User: The target is a chalcone isomerase domain-containing protein from Aliivibrio.

Target sequence: MAKRINTLILAGLLITSSVQSAPLSGLESSGKSELTWYLISVYQAQLFTSSGQFTYGEYPQALEIEYYRNISKENLIKATKDQWQKQAINHPDLNSWLEQLENVFPDVKPEDKLVFTIDENGTNAFFLNNKPIGSIANSDFSQLFLDIWVSEKTTYPDLRLELIGAE

Starting minibinder: MSLKEKALELVEEIIEKVKDKDPEAADELQFIYDMVKGAPEDDTEEFEEILADLKKYYEEISQ

Here is the predicted structure of the unmutated complex.
């Protein structure tokens, strides 16, 4: 039986394995930064846009966070709430969004990658290690969540400048 | 005491020392407290690293 392996054609397809992960496909990095508190490294963040140039409110955009520490889902949600409070964000759905995040956010461990995407229509999605884990059906959520890192009101001004490519 | 409990006690002590003078630092230290409290008990190397970093910071802020 001729078992002429078409592997050499499939091997050519395997060479394409160098492509960017699916949630970031077609996007370019605008910048990369690391969050460190009191010598304790927490995570690395990288921002992506269509061109690699950041313009506030222009989609698609994505944020990838690679964690260095164990952080519980409860603490990820608490951090989100605290950051919105520090930015004086006032939206009628904030509490509803925090409740919905209990079904979206995972516990994270070192080397976990959490990716948040906003498509050209303002629709968001969350991915853990390239697997979709949920979304919040509200485009206001999309920008207000990303604002934790990219708003001029961020509590992380140096991190923001590195992510958007201004440093 | 476990290394986790030692780290939690040191974070609390540092928070008390700084909260009136640097409330932003106290907020960041509270997140570190919550992170340590939620971490698996058996990750002793992580707690040793955190404890060493906290001790260094505590020495820097002590007069």
């Amino acid at each position: 039986m001729a078992k002429r392996i078409n592997t050499l054609i499939l091997a050519g397809l395997l060479i394409t394995s160098s492509v960017q992960s699916a949630p970031l496909s077609g996007l370019e990095s605008s910048g990369k930064s690391e969050l460190t508190w009191y010598l304790i490294s927490v995570y690395q963040a990288q921002l992506f846009t269509s061109s690699g140039q950041f313009t506030y409110g222009e989609y698609p955009q994505a944020l990838e966070i690679e964690y260095y520490r164990n952080i519980s889902k409860e603490n990820l949600i608490k951090a989100t709430k605290d950051q919105w409070q520090k930015q004086a964000i006032n939206h009628p759905d904030l509490n509803s969004w925090l409740e919905q995040l209990e079904n979206v956010f995972p516990d994270v461990k070192p080397e976990d990658k959490l990716v948040f995407t906003i498509d050209e229509n303002g629709t968001n999605a969350f991915f853990l290690n390239n697997k979709p884990i949920g979304s919040i059906a509200n485009s206001d959520f999309s920008q207000l969540f990303l604002d934790i890192w990219v708003s001029e009101k961020t509590t992380y001004p140096d991190l923001r400048l590195e992510l958007i490519g201004a440093e | 005491m476990s290394l986790k409990e030692k780290a939690l006690e040191l974070v609390e002590e540092i928070i008390e020392k700084v909260k009136d003078k640097d409330p932003e630092a106290a907020d960041e230290l509270q997140f570190i407290y919550d992170m340590v409290k939620g971490a698996p008990e058996d990750d002793t190397e992580e707690f040793e690293e955190i404890l060493a970093d906290l001790k260094k910071y505590y020495e820097e802020i002590s007069q």

All structures and outcomes here are computed predictions, not measurements. What happens when the binder takes F31I, D34L and E46Y together?

Model: This candidate scores far below the starting design, which remains the current lead. Originally, on helix 2, F31 rests against target W37 and A79, while D34 bonds to target N75 and K78. On helix 3, E46 touches target R69 and hydrogen-bonds to N70. The mutant has no reliable placement, and no single mutation can be blamed.

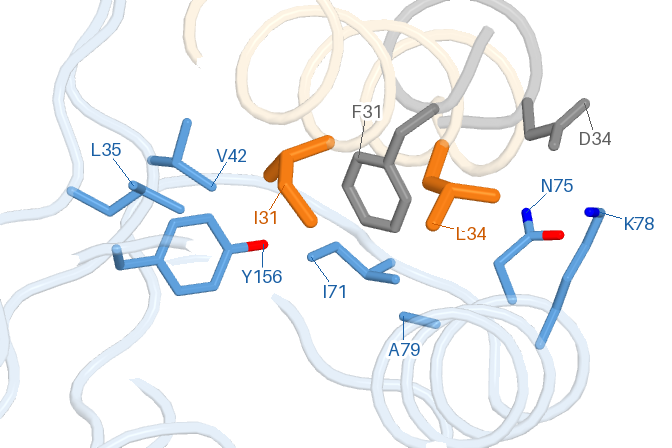
F31I and D34L near target N75, K78 and A79, with old side chains gray, new ones orange and target residues blue. Throughout, dashed lines are the polar contacts of just the one model drawn; the discussion ignores those that don't recur across predictions.

User: What about I32K, on helix 2?

Model: It scores far below the current lead. I32 nestles against target W37 and I40, whereas the lysine version finds no convincing fit. A charge probably suits this greasy patch poorly.

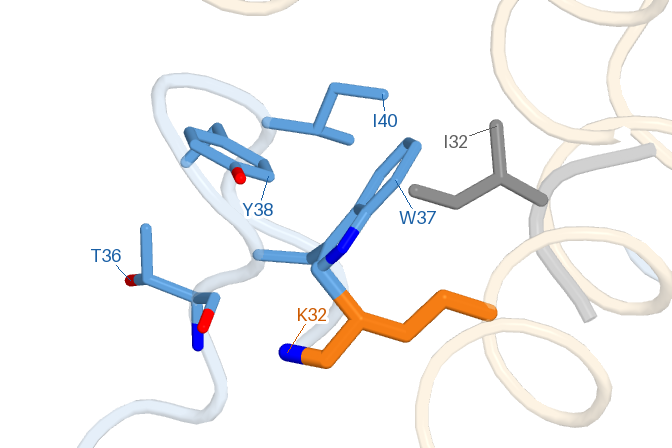
I32K beside target W37, Y38 and I40.

User: And L10I, I32M and A39Q together?

Model: They score about level with the current lead and are not kept. Position 10, on helix 1, makes no lasting target contact either way. M32 stays hydrophobic, retaining target W37 and I40 and adding Y38. In the loop, A39 only grazes target N70, while Q39 hydrogen-bonds to it and touches R69. However, binder D43 and E46 lose their bonds to N70, so gains and losses may cancel.

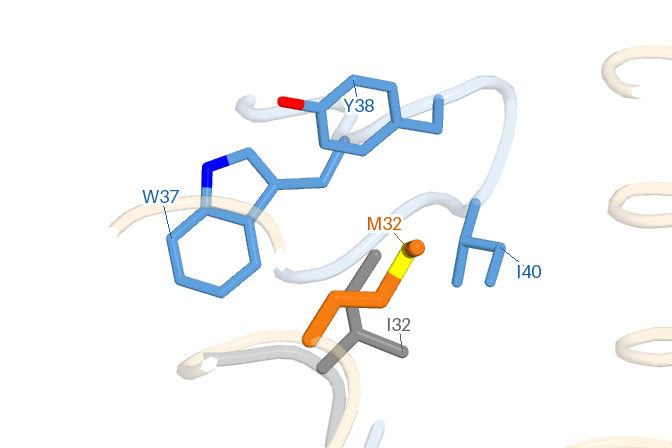
I32M beside target W37, Y38 and I40.

User: How does I32R fare?

Model: Its score falls far below the current lead's. The isoleucine's packing with target W37 and I40 gives way to an uncertain binding arrangement. Taken with lysine and methionine, this suggests that position 32 needs a nonpolar side chain.

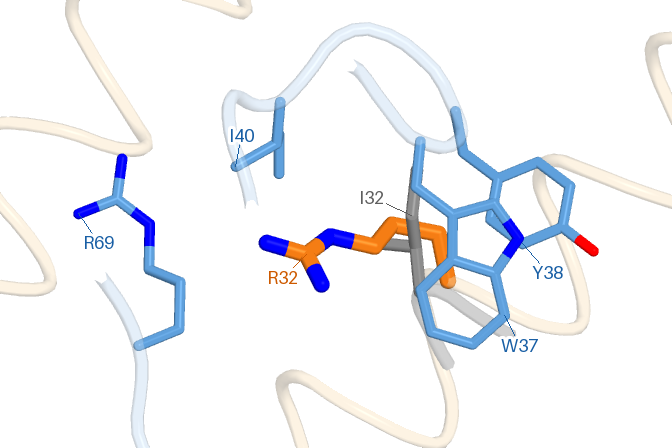
I32R with target W37, Y38, I40 and R69.

User: What does M35R do, further along helix 2?

Model: It scores far below the current lead. M35 lies against target R69 and I71, and the mutant cannot be placed with confidence. Arginine may be repelled by the positive charge of R69.

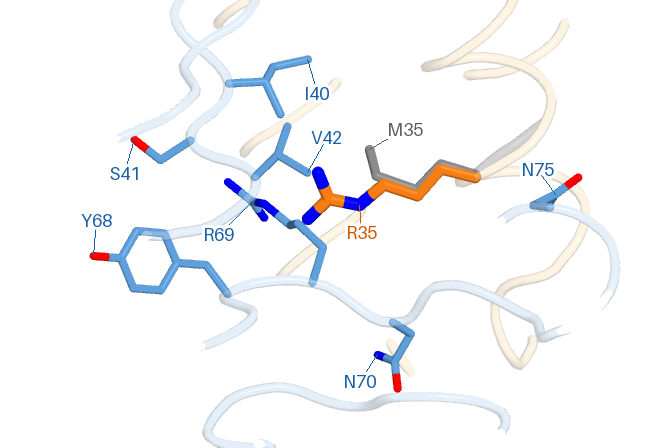
M35R laid onto the earlier design's pose, near target V42, R69 and N70.

User: And I50Y, on helix 3?

Model: This candidate scores above the current lead and replaces it. I50 touches only target I40, while tyrosine also reaches R69. Binder D53 gains a salt bridge to R69, though M35 loses contact with it. The ring plausibly suits both the nonpolar I40 and the flat, charged end of the arginine.

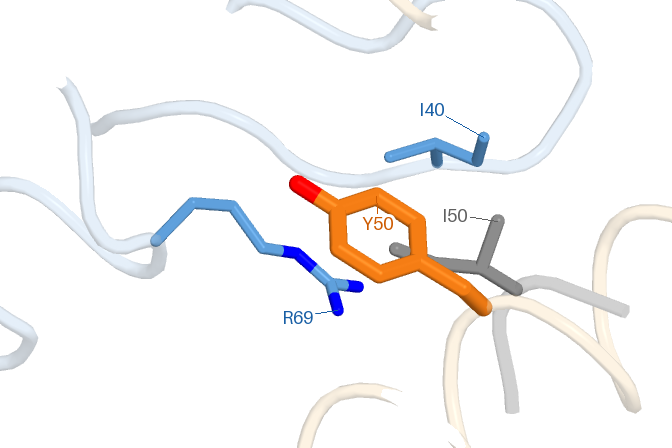
I50Y with target I40 and R69.

User: What does A25E, on helix 2, do on top of that?

Model: It scores above the current lead and is carried forward with I50Y. A25 touches target Y38, whereas E25 lies against W37. Binder E28 and L29 make the same switch, and F31 gains target V42. The glutamate forms no salt bridge with the target, so the benefit may come from this repacking.

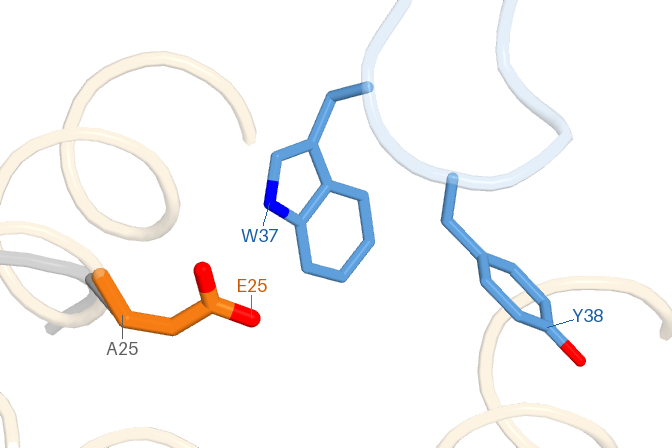
A25E beside target W37 and Y38.

User: How about Y57K, on helix 3?

Model: Y57K scores far below the current lead. The tyrosine sits against target W37 and Y38, and with lysine no dependable complex emerges. A flexible, charged chain is probably a poor substitute for a ring among these aromatics.

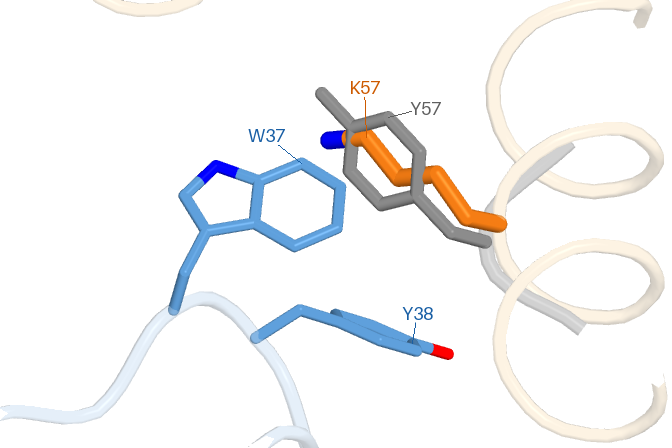
Y57K laid onto the earlier design's pose, near target W37 and Y38.

User: What about E46F, Y57M and E60K, all on helix 3?

Model: The combination scores far below the current lead. Beforehand, E46 hydrogen-bonds to target N70, Y57 touches target W37 and Y38, and E60 hydrogen-bonds to that same Y38. Afterwards, the binder's placement is uncertain. Disturbing both ends of the helix may be too much, but the individual effects cannot be separated.

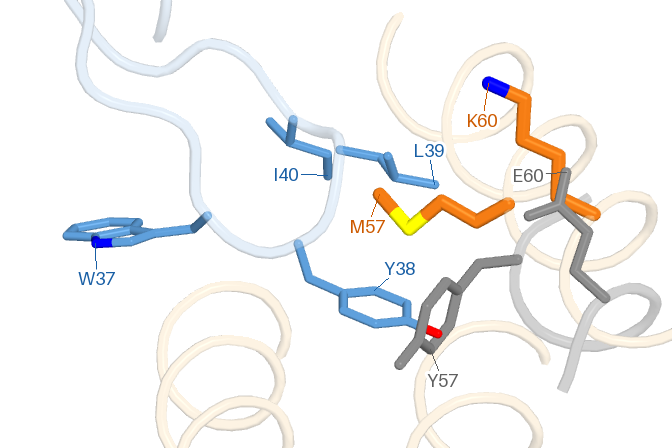
Y57M and E60K near target W37, Y38, L39 and I40.

User: And E25L, E49K and Y57M?

Model: This candidate scores below the current lead. Position 25 moves from target W37 to Y38, and M57 gives up target W37 while keeping Y38 and adding L39 and I40. E49 has a salt bridge with target R69, which K49 merely brushes. That charge reversal is a plausible cost, though it is not tested alone.

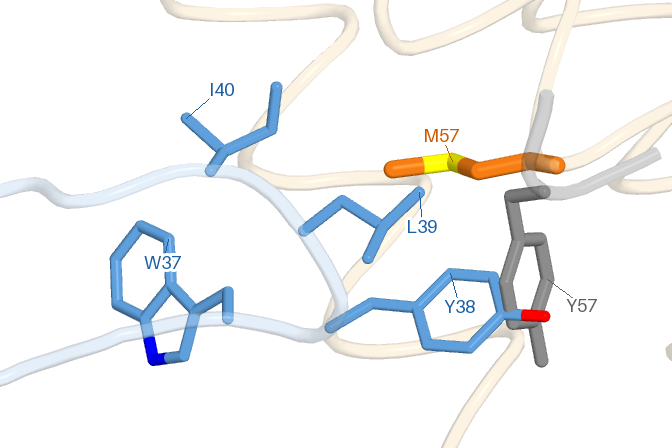
Y57M with target W37, Y38, L39 and I40.

User: What comes of M35T, Y50D and E60W?

Model: Together they score below the current lead. M35 covers target V42, R69 and I71, whereas the smaller T35 meets only W37. D50 trades the tyrosine's packing against target I40 and R69 for a salt bridge to R69. W60 loses the glutamate's hold on target Y38, and the binder shifts. The new charge pair apparently cannot make up for the combined losses.

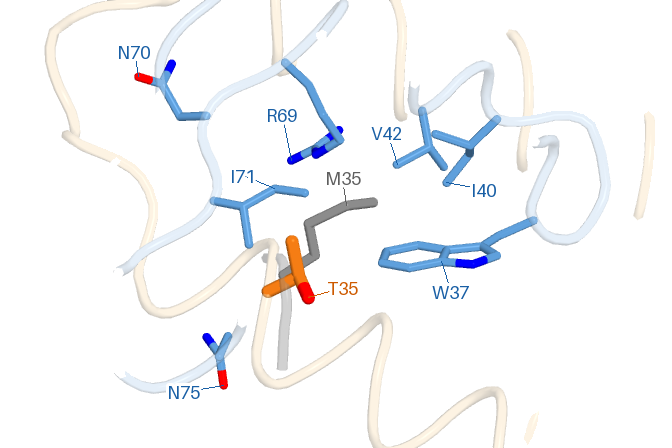
M35T with target W37, V42, R69 and I71.

User: How do E25A, L29I and E46Q fare?

Model: They score above the current lead and are all kept, returning position 25 to alanine. The binder shifts, and positions 25 and 29 move from target W37 to Y38. Binder E28 gains a hydrogen bond to target Y38 and a salt bridge to K86. Q46 keeps a hydrogen bond to target N70, loses the one to its backbone, and leans on R69. The new seating may explain the gain, but no mutation earns the credit alone.

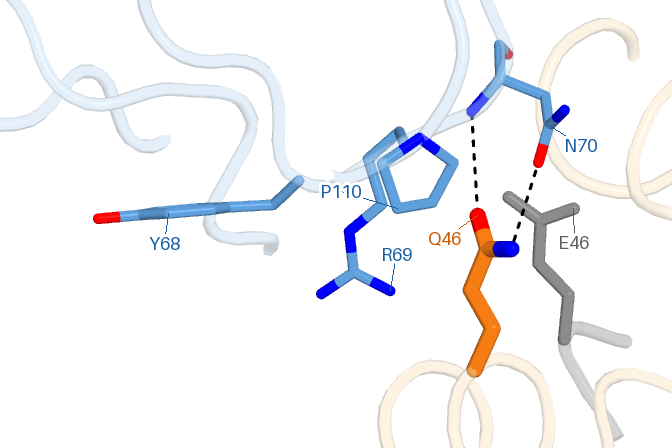
E46Q with target Y68, R69, N70 and P110.

User: What does Q46F do from there?

Model: It scores far below the current lead. Q46 touches target R69 and hydrogen-bonds to N70, while the mutant has no trustworthy placement. Phenylalanine cannot make that bond. The earlier candidates with aromatics here also fit a preference for a flexible, polar side chain.

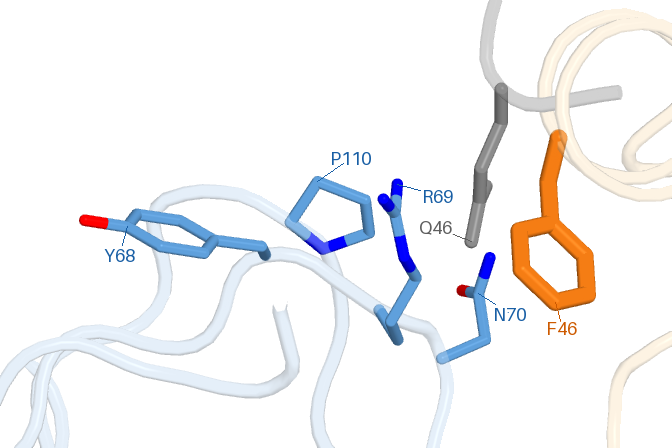
Q46F with target Y68, R69, N70 and P110.

User: And the loop mutation A39Q by itself?

Model: The score lands far below the current lead's. Where alanine skims target N70, glutamine presses against it and forms a hydrogen bond. Binder Q46 exchanges its bond to N70 for one to the backbone of target Y68, and D34 loses its bond to target N75. Competition for N70 is possible, but the earlier candidate containing A39Q has similar losses and scores level, so the contacts do not explain the size of this drop.

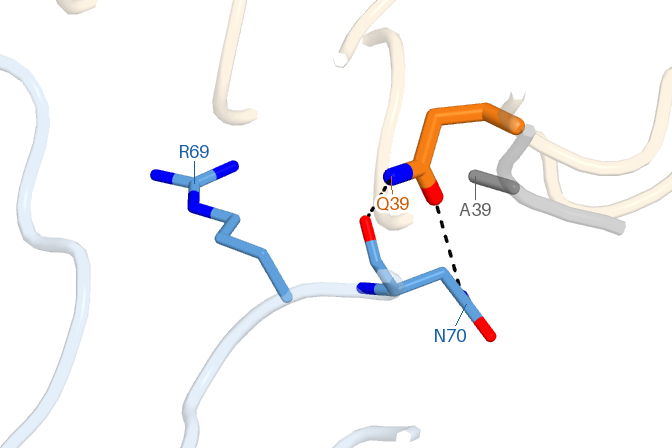
A39Q beside target R69 and N70.

User: What about F31Q?

Model: F31Q scores far below the current lead. The phenylalanine spans target W37, N75, K78 and A79. Glutamine keeps only W37 among these and adds a hydrogen bond to target D82, while binder D34 loses its bond to N75. A polar bond seems a poor exchange for the ring's broad coverage.

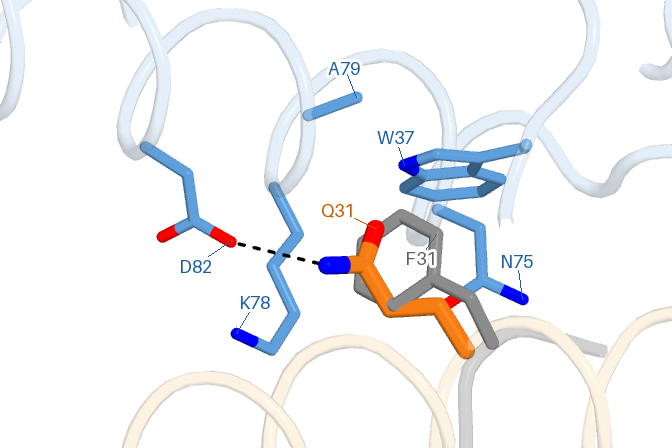
F31Q with target W37, N75, K78, A79 and D82.

User: And Y50W?

Model: Tryptophan scores far below the current lead. Like tyrosine, it contacts target I40 and R69, so its own contacts offer no explanation. Elsewhere, binder I32 moves from target Y38 to W37, M35 loses target R69, and D34 rearranges its bonds. The larger ring may unsettle its neighbours.

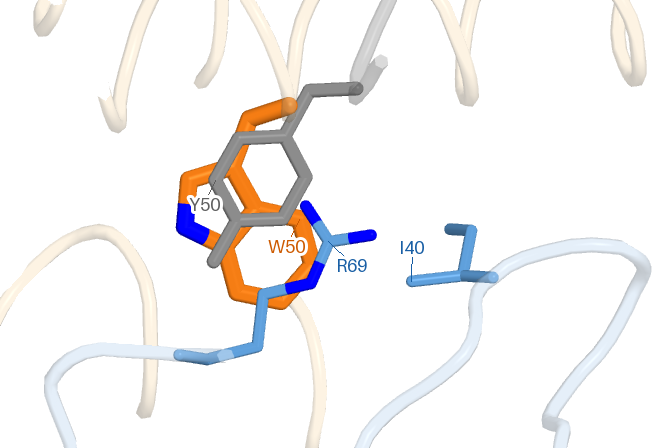
Y50W with target I40 and R69.

User: Which design is best overall?

Model: The current lead, carrying L29I, E46Q and I50Y, scores far above the start and has a confidently predicted interface.

Its sequence: MSLKEKALELVEEIIEKVKDKDPEAADEIQFIYDMVKGAPEDDTEQFEEYLADLKKYYEEISQ

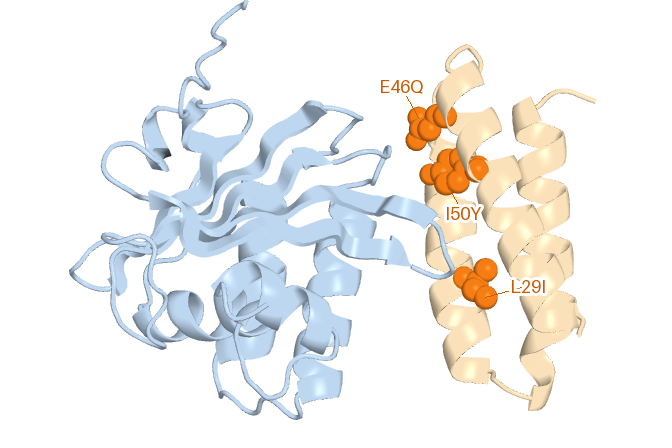
The final complex, with the target pale blue, the binder pale orange and side chains that differ from the start as orange spheres.

User: What does this target want from a binder?

Model: The predictions favor a nonpolar core on helix 2: a ring at 31 against target W37 and A79, a hydrophobic chain at 32 against target Y38 and I40, and methionine at 35 across target V42, R69 and I71. Binder A25 and I29 add packing around target Y38. On helix 3, they favor tyrosine at 50, against target I40 and R69, and at 57, against target Y38 and L39.

Around that core, they favor polar partners: glutamine or glutamate at 46 for target N70, D34 for target N75, and acidic side chains at 24, 27, 28 and 49 for the target's K86, K78 and R69.

They disfavor positive charges at binder positions 32, 35 and 57, glutamine at 31, phenylalanine at 46, tryptophan at 50 and, in the final design, glutamine at 39.